# Substitutions in a minibinder against a bacterial dehydratase/isomerase

The starting design was an 86-residue helical minibinder, modelled against a bacterial bifunctional 3-hydroxydecanoyl-ACP dehydratase/trans-2-decenoyl-ACP isomerase.

Target sequence: MKYSDFLKTDRFSLEELLAFSYGHLVDDPPNYFDARLPAPPFLMVDRILSITHTGKRGSVIAEQGVKVDAWFFQCHMPGDPVQPGCLCVDAIWQIVGFYCVWRGARGSGRALGCEEVSFNGQIRPYNKIVRYEVDVKRYAELKESGSSLAIADGRVFVDDELIMTIKNARTGVFKGIVYPDYPRQSPNSKGGMIKRDYE

Starting binder sequence: SREKRRRYMALARRYIRRLGRLQRQIRRLLRRVRESGRPMTPKQARKLVRLYREFDRVWGELLFEAFENQDKDLVEDLIELFFNRF

In silico complex, binder last:
Amino acid sequence: MKYSDFLKTDRFSLEELLAFSYGHLVDDPPNYFDARLPAPPFLMVDRILSITHTGKRGSVIAEQGVKVDAWFFQCHMPGDPVQPGCLCVDAIWQIVGFYCVWRGARGSGRALGCEEVSFNGQIRPYNKIVRYEVDVKRYAELKESGSSLAIADGRVFVDDELIMTIKNARTGVFKGIVYPDYPRQSPNSKGGMIKRDYE
Amino acid sequence: SREKRRRYMALARRYIRRLGRLQRQIRRLLRRVRESGRPMTPKQARKLVRLYREFDRVWGELLFEAFENQDKDLVEDLIELFFNRF
């Protein structure tokens, strides 16, 4: 699809999200269109049912089908198959990161933490569908670079039962992230830096 | 507005100073544990958790304020700090 259409699209199919994960959804990407969704098997979203915004607030509804042969049921845990709660947490960060790119953000994505996470149920192989409801409460962008920051609350449902909430998940998309020593080990195992070459 | 910019600059200076103080306290605590050659005590662990939580709270609020005020340099400084906190 064209980038101009991507920005106006209000839902995404599995095929479209897979294409995005591999960098093939947008035919005419702008500069620094670098952020990606994870690819399978770490992609935790099959489709976006709705994605909208009004001013600095937004809303995303997404879902994933539960499959009895999902990789995590094979190993988490032997004799007690349950989807790890941390994968739902990451699904929220995946969705919020995608929201930033859909809003026009440029650069690479980073999960920046969250406040409270509460778990009140389990996802088991006999379940059918996981639904994510994401309320983007704050959204900000740097006009000069296209770097962006989103803060969202999330709710996770399995077969319409609320099983997880997350408060103030933070995800940003930042232009200029570099790891100058990668793939070599950094002397202090420290992270990256921001390349500031547009003075 | 001039008043909005003045309020932002004052808030930013205050928060930057707070982050610097928290970072020094965390580094000092970690250095003492490392130099002792012993595992961290429960009291040291509780103090470290309190300092980390406050650092994250102040860092997150300042990051959003920097975005809201188009302070690109501070945003980039804060992200580099996130990569290299302690």

The binder's second helix lay across the target's strands, with Trp59, Leu63, Phe64 and Phe67 covering a surface that included target Leu112, Ala140 and Leu149. Gln70, in the following loop, hydrogen-bonded to the target's backbone. The third helix ran from target Leu142 to the loop holding Gly191 through Arg196, and acidic binder residues paired with target Lys56, Arg170 and Arg196.

All structures and binding changes here came from computational prediction, and none was measured. Each mutant was built on and compared with the baseline, the best design up to that point.

## Lys72 to Asp and Val75 to Ile

This change was predicted to hurt binding. Binder Lys72, early in the third helix, had rested against target Leu142 and Glu144, whereas Asp put a negative charge beside that glutamate. Ile75 kept valine's contact with target Leu142, but binder Asp77 and Glu80 lost interactions with the target loop. Repulsion was one plausible cause, though the substitutions were not separated here. The baseline stood.

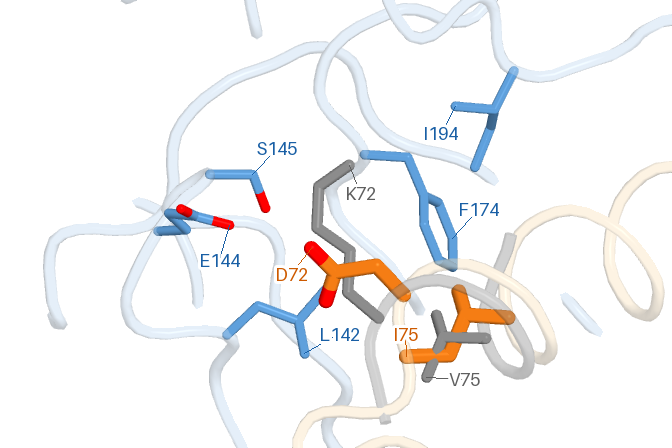
Lys72 to Asp and Val75 to Ile near target Leu142 and Glu144, with old side chains gray, new ones orange and target residues blue. Only one of the repeated predictions is pictured each time, with dashes for its possible hydrogen bonds; the text counts only contacts that most of the models share.

## Phe67 to Leu, Glu76 to Ala and Glu80 to Asp

For predicted binding, this set was beneficial. Leu67 stayed against target Ala140, Glu141, Leu142 and Leu149, giving up the ring's reach to Ser147, Ser148 and Phe174. Ala76 lost a salt bridge to target Arg196, while Asp80 kept its own, along with a hydrogen bond to the backbone of target Ile194. Binder Glu61 newly paired with target Arg138.

Smaller side chains may have let the helices settle more comfortably, but none could be credited individually. This mutant became the baseline.

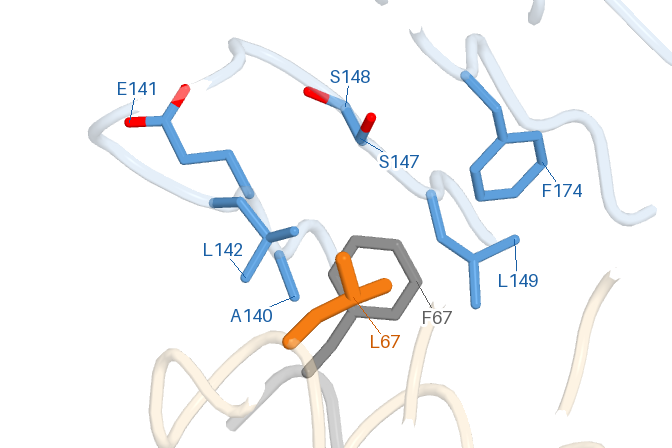
Phe67 to Leu beside target Ala140, Leu142, Leu149 and Phe174.

## Asp56 to Glu, Glu68 to Gln and Gln70 to Leu

As a result of these substitutions, much predicted affinity was lost, and the binder could no longer be placed reliably. Binder Asp56 and Glu68 had formed salt bridges with target Arg170 and Lys56, respectively, and Gln70 had bonded to the backbone of target Glu141 and Lys143. Glutamine lacks the charge for a salt bridge and a leucine side chain cannot hydrogen-bond, so several polar anchors were probably disturbed together. The mutant was dropped.

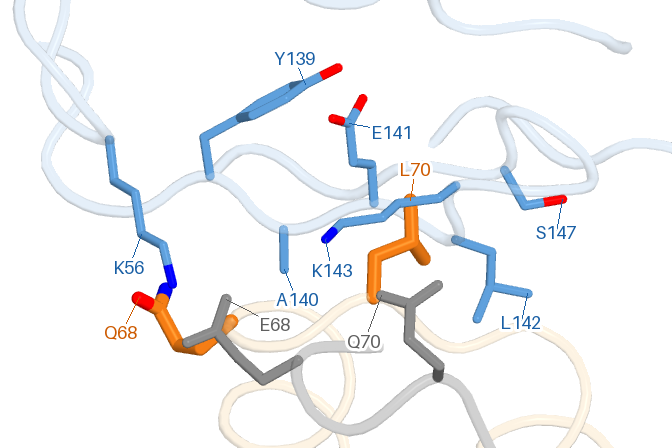
Gln70 to Leu and Glu68 to Gln, laid onto the baseline's pose near target Lys56, Glu141 and Lys143.

## Phe64 to Asp

This change was predicted to hurt binding severely, leaving no trustworthy model of the complex. The phenylalanine, on the second helix, had covered target Arg138, Tyr139, Ala140 and Leu149. Aspartate offers little nonpolar surface and is costly to bury, which likely outweighed any attraction to the arginine. Phe64 was retained.

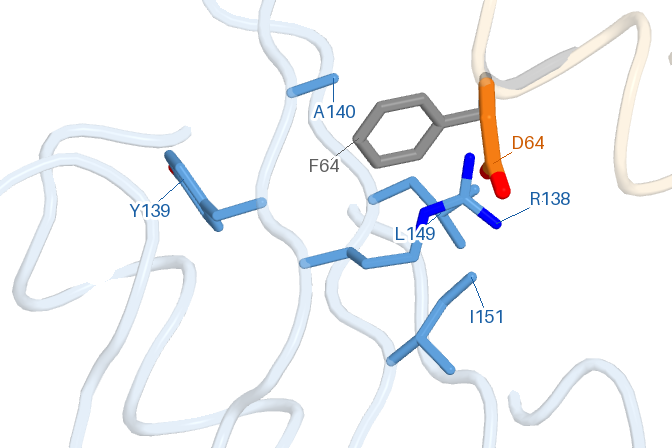
Phe64 to Asp, laid onto the baseline's pose beside target Arg138, Ala140 and Leu149.

## Gly60 to Asp and Asp71 to Trp

For computed binding, this pair was about neutral. Binder Gly60 had only grazed target Arg170, whereas Asp60 formed a salt bridge with it and touched target Ile151. Binder Trp59, however, lost its contact with that arginine, so the gain may have been offset. In the loop, Trp71 remained as marginal to target Leu142 as the aspartate had been. Neither substitution was kept.

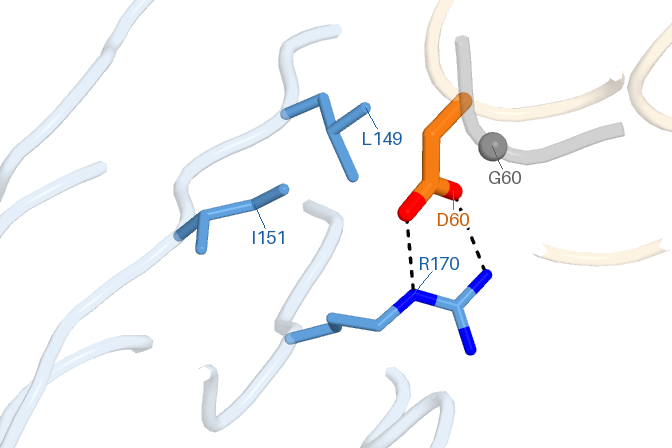
Gly60 to Asp near target Leu149, Ile151 and Arg170.

## Leu67 to Ile and Asp80 to Glu

With these substitutions, predicted affinity was neither clearly gained nor lost. Ile67 met the same target residues as leucine, suggesting that either aliphatic shape fitted. Glu80 preserved the salt bridge to target Arg196 and the bond to the Ile194 backbone, adding some packing against Ile194. The baseline was unchanged.

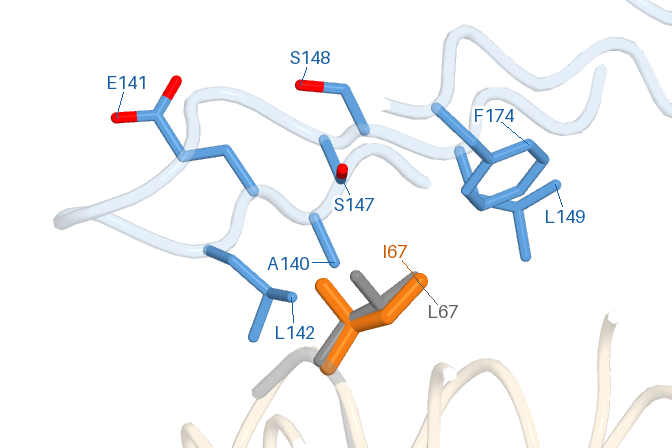
Leu67 to Ile among target Ala140, Glu141, Leu142 and Leu149.

## Asp80 to Trp and Phe83 to Val

This change was expected to hurt binding greatly. Trp80 still touched target Met193 but lost the acid's interactions with Arg196 and the Ile194 backbone. Val83 fell short of target Ile177, which phenylalanine had reached, and only brushed Gly192. Binder Asn84 also lost its hydrogen bond to that glycine. The third helix apparently loosened its hold on the target loop, and the pair was discarded.

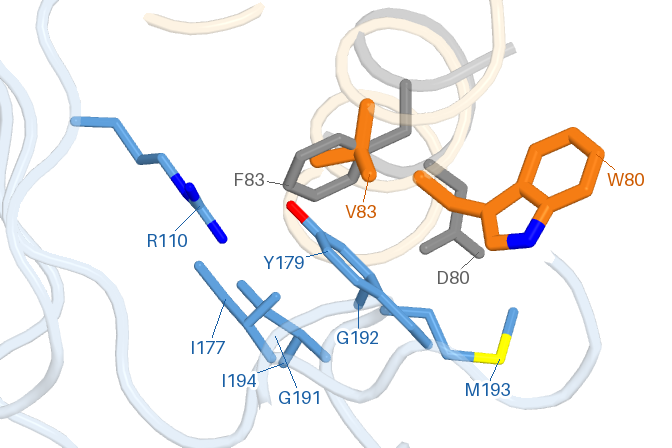
Phe83 to Val and Asp80 to Trp near target Ile177, Gly192, Met193 and Ile194.

## Gln70 to Tyr

For modelled binding, this substitution was strongly detrimental. Tyrosine still lay against target Leu142, but the hydrogen bonds to the backbone of target Glu141 and Lys143 disappeared, and binder Leu67 and Val75 lost touch with Leu142. A glutamine amide can donate and accept hydrogen bonds along an exposed strand edge, a geometry the rigid ring presumably could not reproduce. Gln70 stayed.

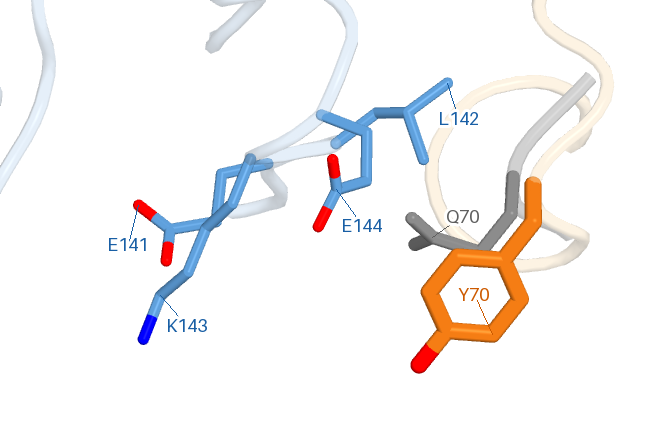
Gln70 to Tyr beside target Glu141, Leu142 and Lys143.

## Asp56 to Ala and Asp80 to Glu

As a result of this pair, affinity was predicted to fall. Ala56, on the second helix, traded the salt bridge with target Arg170 for a hydrogen bond from its own backbone. Glu80 maintained the polar links to the target loop. Because Glu80 had already appeared in a neutral mutant, the missing charge at binder position 56 was the likelier cause. The baseline stood.

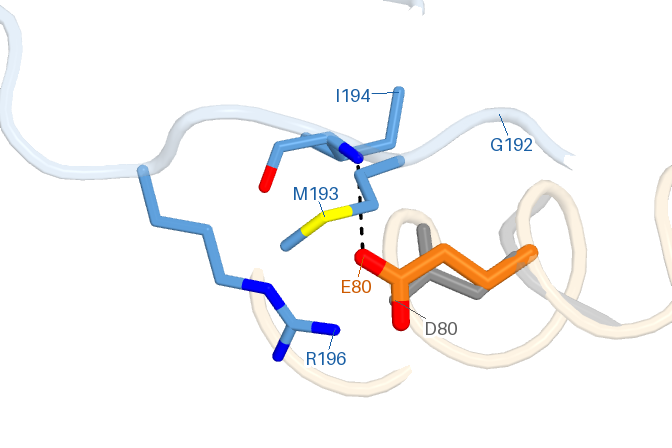
Asp80 to Glu near target Met193, Ile194 and Arg196.

## Leu63 to Ile, Glu68 to Met and Ala76 to Arg

This change was predicted to hurt binding badly, and no dependable binding mode emerged. Binder Leu63 had contacted target Leu149, Glu68 had paired with target Lys56, and Ala76 had sat against target Ile194 and Arg196. The mutant introduced a β-branched residue into a helix, removed an acid and probably brought two arginines together. Any of these could have contributed, and none was kept.

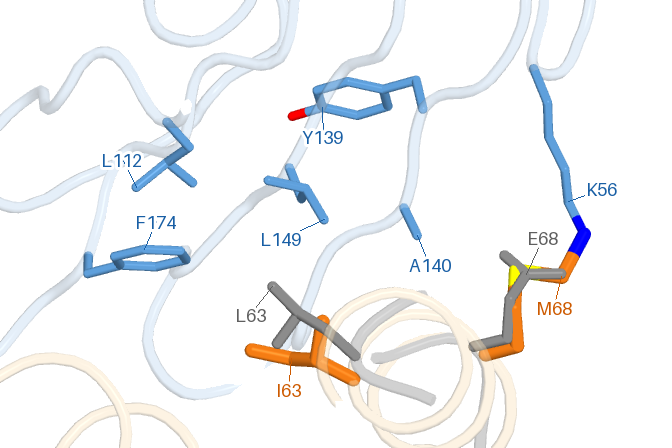
Glu68 to Met and Leu63 to Ile near target Lys56, Ala140 and Leu149.

## Val75 to Ile

For predicted binding, this substitution alone was highly detrimental. Both side chains met target Leu142 from the third helix, so the contacts did not explain the loss. The extra carbon may have crowded a tight site. This also suggested that Ile75 had contributed to the earlier decline alongside Asp72. Valine was retained.

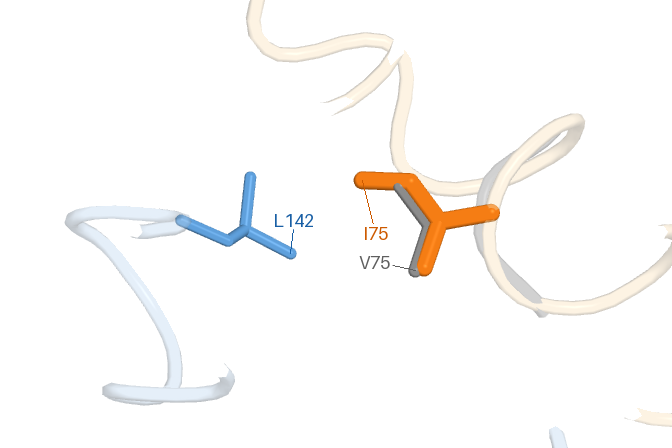
Val75 to Ile beside target Leu142.

## Phe82 to Tyr

With this substitution, predicted affinity was gained. The ring, late in the third helix, still rested on target Leu112. Elsewhere, binder Phe64 reached target Ala150, Glu65 and Glu68 paired with target Arg138, and binder Arg85 no longer sat close to the like-charged target Arg170. The hydroxyl had no evident partner, so its benefit may have come through a small shift in seating. This mutant became the baseline.

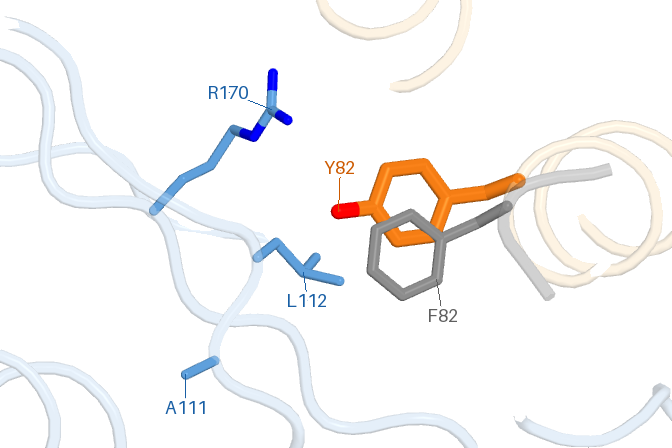
Phe82 to Tyr near target Ala111, Leu112 and Arg170.

## Lys72 to Pro and Ile79 to Val

This change was predicted to help binding. Pro72 gave up a salt bridge that lysine had made with target Glu144 in the baseline, and it only skimmed target Leu142. Val79 preserved isoleucine's contacts with target Phe174 and Ile194. The contacts did not account for the gain, although proline often suits the start of a helix and valine may have fitted more easily. Both were carried forward.

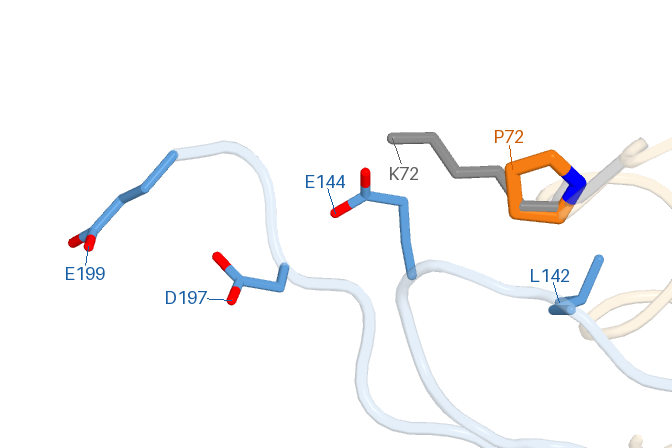
Lys72 to Pro near target Leu142 and Glu144.

## Val49 to Ala, Leu63 to Met and Asp77 to Asn

For computed binding, this set was roughly neutral. Binder position 49 had no lasting contact with the target in either form. Flexible, nonpolar Met63 covered target Leu149 and Phe174 as leucine had, and Asn77 replaced the salt bridge to target Arg196 with a hydrogen bond. The baseline did not change.

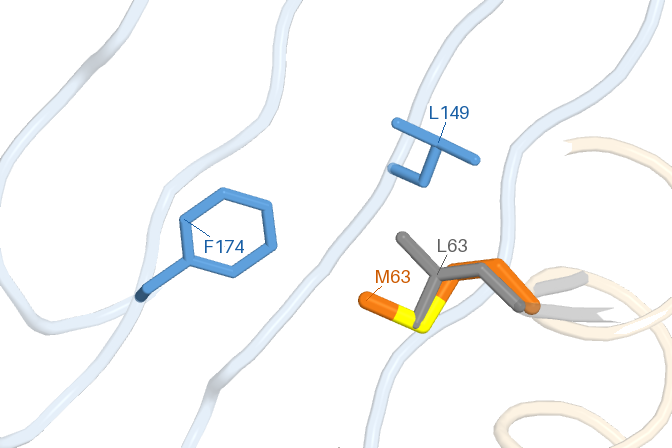
Leu63 to Met against target Leu149 and Phe174.

## Ile16 to Thr and Glu65 to Gln

After these substitutions, predicted affinity stayed about level. Binder position 16, on the first helix, made no sustained target contact before or after. Gln65 lost glutamate's salt bridge to target Arg138, perhaps at little cost because binder Glu61 and Glu68 could also serve that arginine. Neither was adopted.

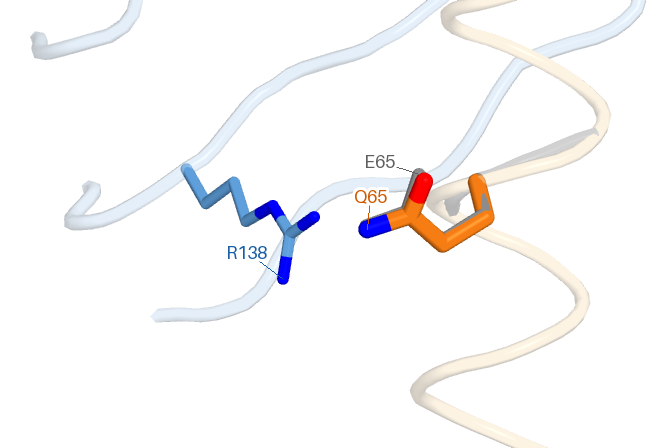
Glu65 to Gln beside target Arg138.

## Asp77 to Asn

On its own, this change was predicted to be essentially neutral for binding. The salt bridge to target Arg196 again became a hydrogen bond. Binder Asp80 still offered a negative charge nearby, which may have made a neutral amide sufficient. Asp77 remained in the baseline.

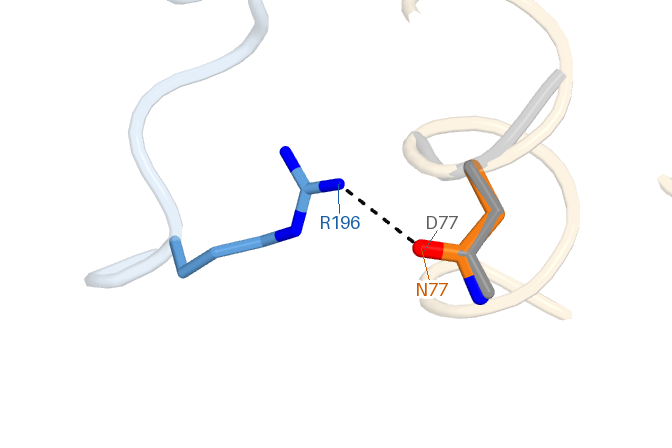
Asp77 to Asn beside target Arg196.

## Asp56 to Asn, Phe64 to Leu and Phe83 to Leu

For modelled binding, this set was severely detrimental. Asn56 lost the salt bridge to target Arg170. Leu64 merely grazed target Ala140, where phenylalanine had spread from Arg138 to Ile151. Leu83 lost target Arg110 but kept Ile177 and Gly192, adding contact with Met193 and a backbone hydrogen bond to Gly191. Earlier mutants made positions 56 and 64 the stronger suspects, without settling the matter. The mutant was dropped.

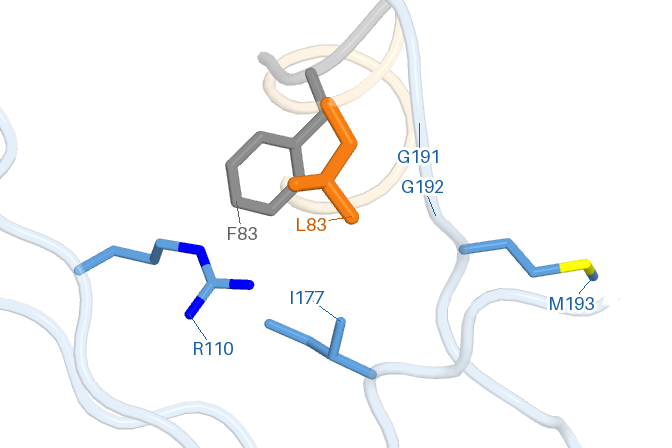
Phe83 to Leu near target Arg110, Ile177, Gly191 and Met193.

## The resulting design

The best design overall carried Phe67 to Leu, Lys72 to Pro, Glu76 to Ala, Ile79 to Val, Glu80 to Asp and Phe82 to Tyr. It was predicted to bind far better than the start, with a confidently modelled interface.

Final binder sequence: SREKRRRYMALARRYIRRLGRLQRQIRRLLRRVRESGRPMTPKQARKLVRLYREFDRVWGELLFEALENQDPDLVADLVDLYFNRF

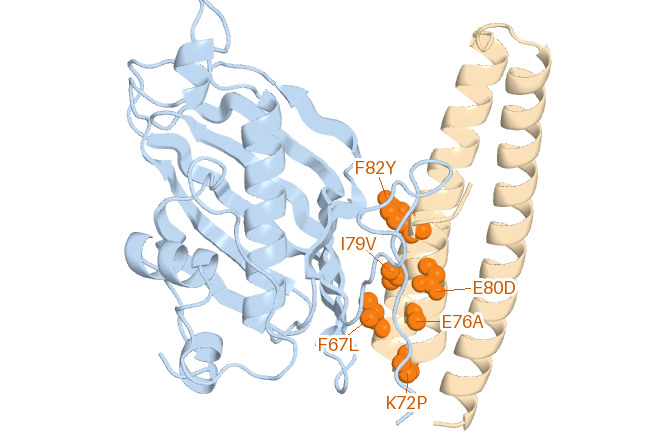
The whole final complex, with the target pale blue, the binder pale orange and side chains that differ from the start as orange spheres.

## What the predictions favored

On the target's strands, the predictions favored nonpolar cover of the appropriate size: Phe at binder position 64 over target Ala140 and Leu149, Leu or Met at 63, Leu or Ile at 67, and Val at 75. Tyr82 was preferred to Phe against target Leu112, which the unvaried Trp59 also covered. Pro72, Ala76 and Val79 arrived in successful combinations, so their individual worth remained uncertain.

The favored polar anchors were binder Gln70 against the target's backbone, Asp56 facing target Arg170, and Asp or Glu at 80 facing target Arg196. Binder Glu68, opposite target Lys56, and Phe83, against target Ile177, also seemed worth keeping, although they were only changed in combinations. The charges at binder positions 65 and 77 appeared dispensable.

The clearest things to avoid were an acid at binder position 64, an aromatic ring at 70 and even the small step from Val to Ile at 75. Placing like charges beside target Glu144 or Arg196 also looked unfavorable, on weaker evidence.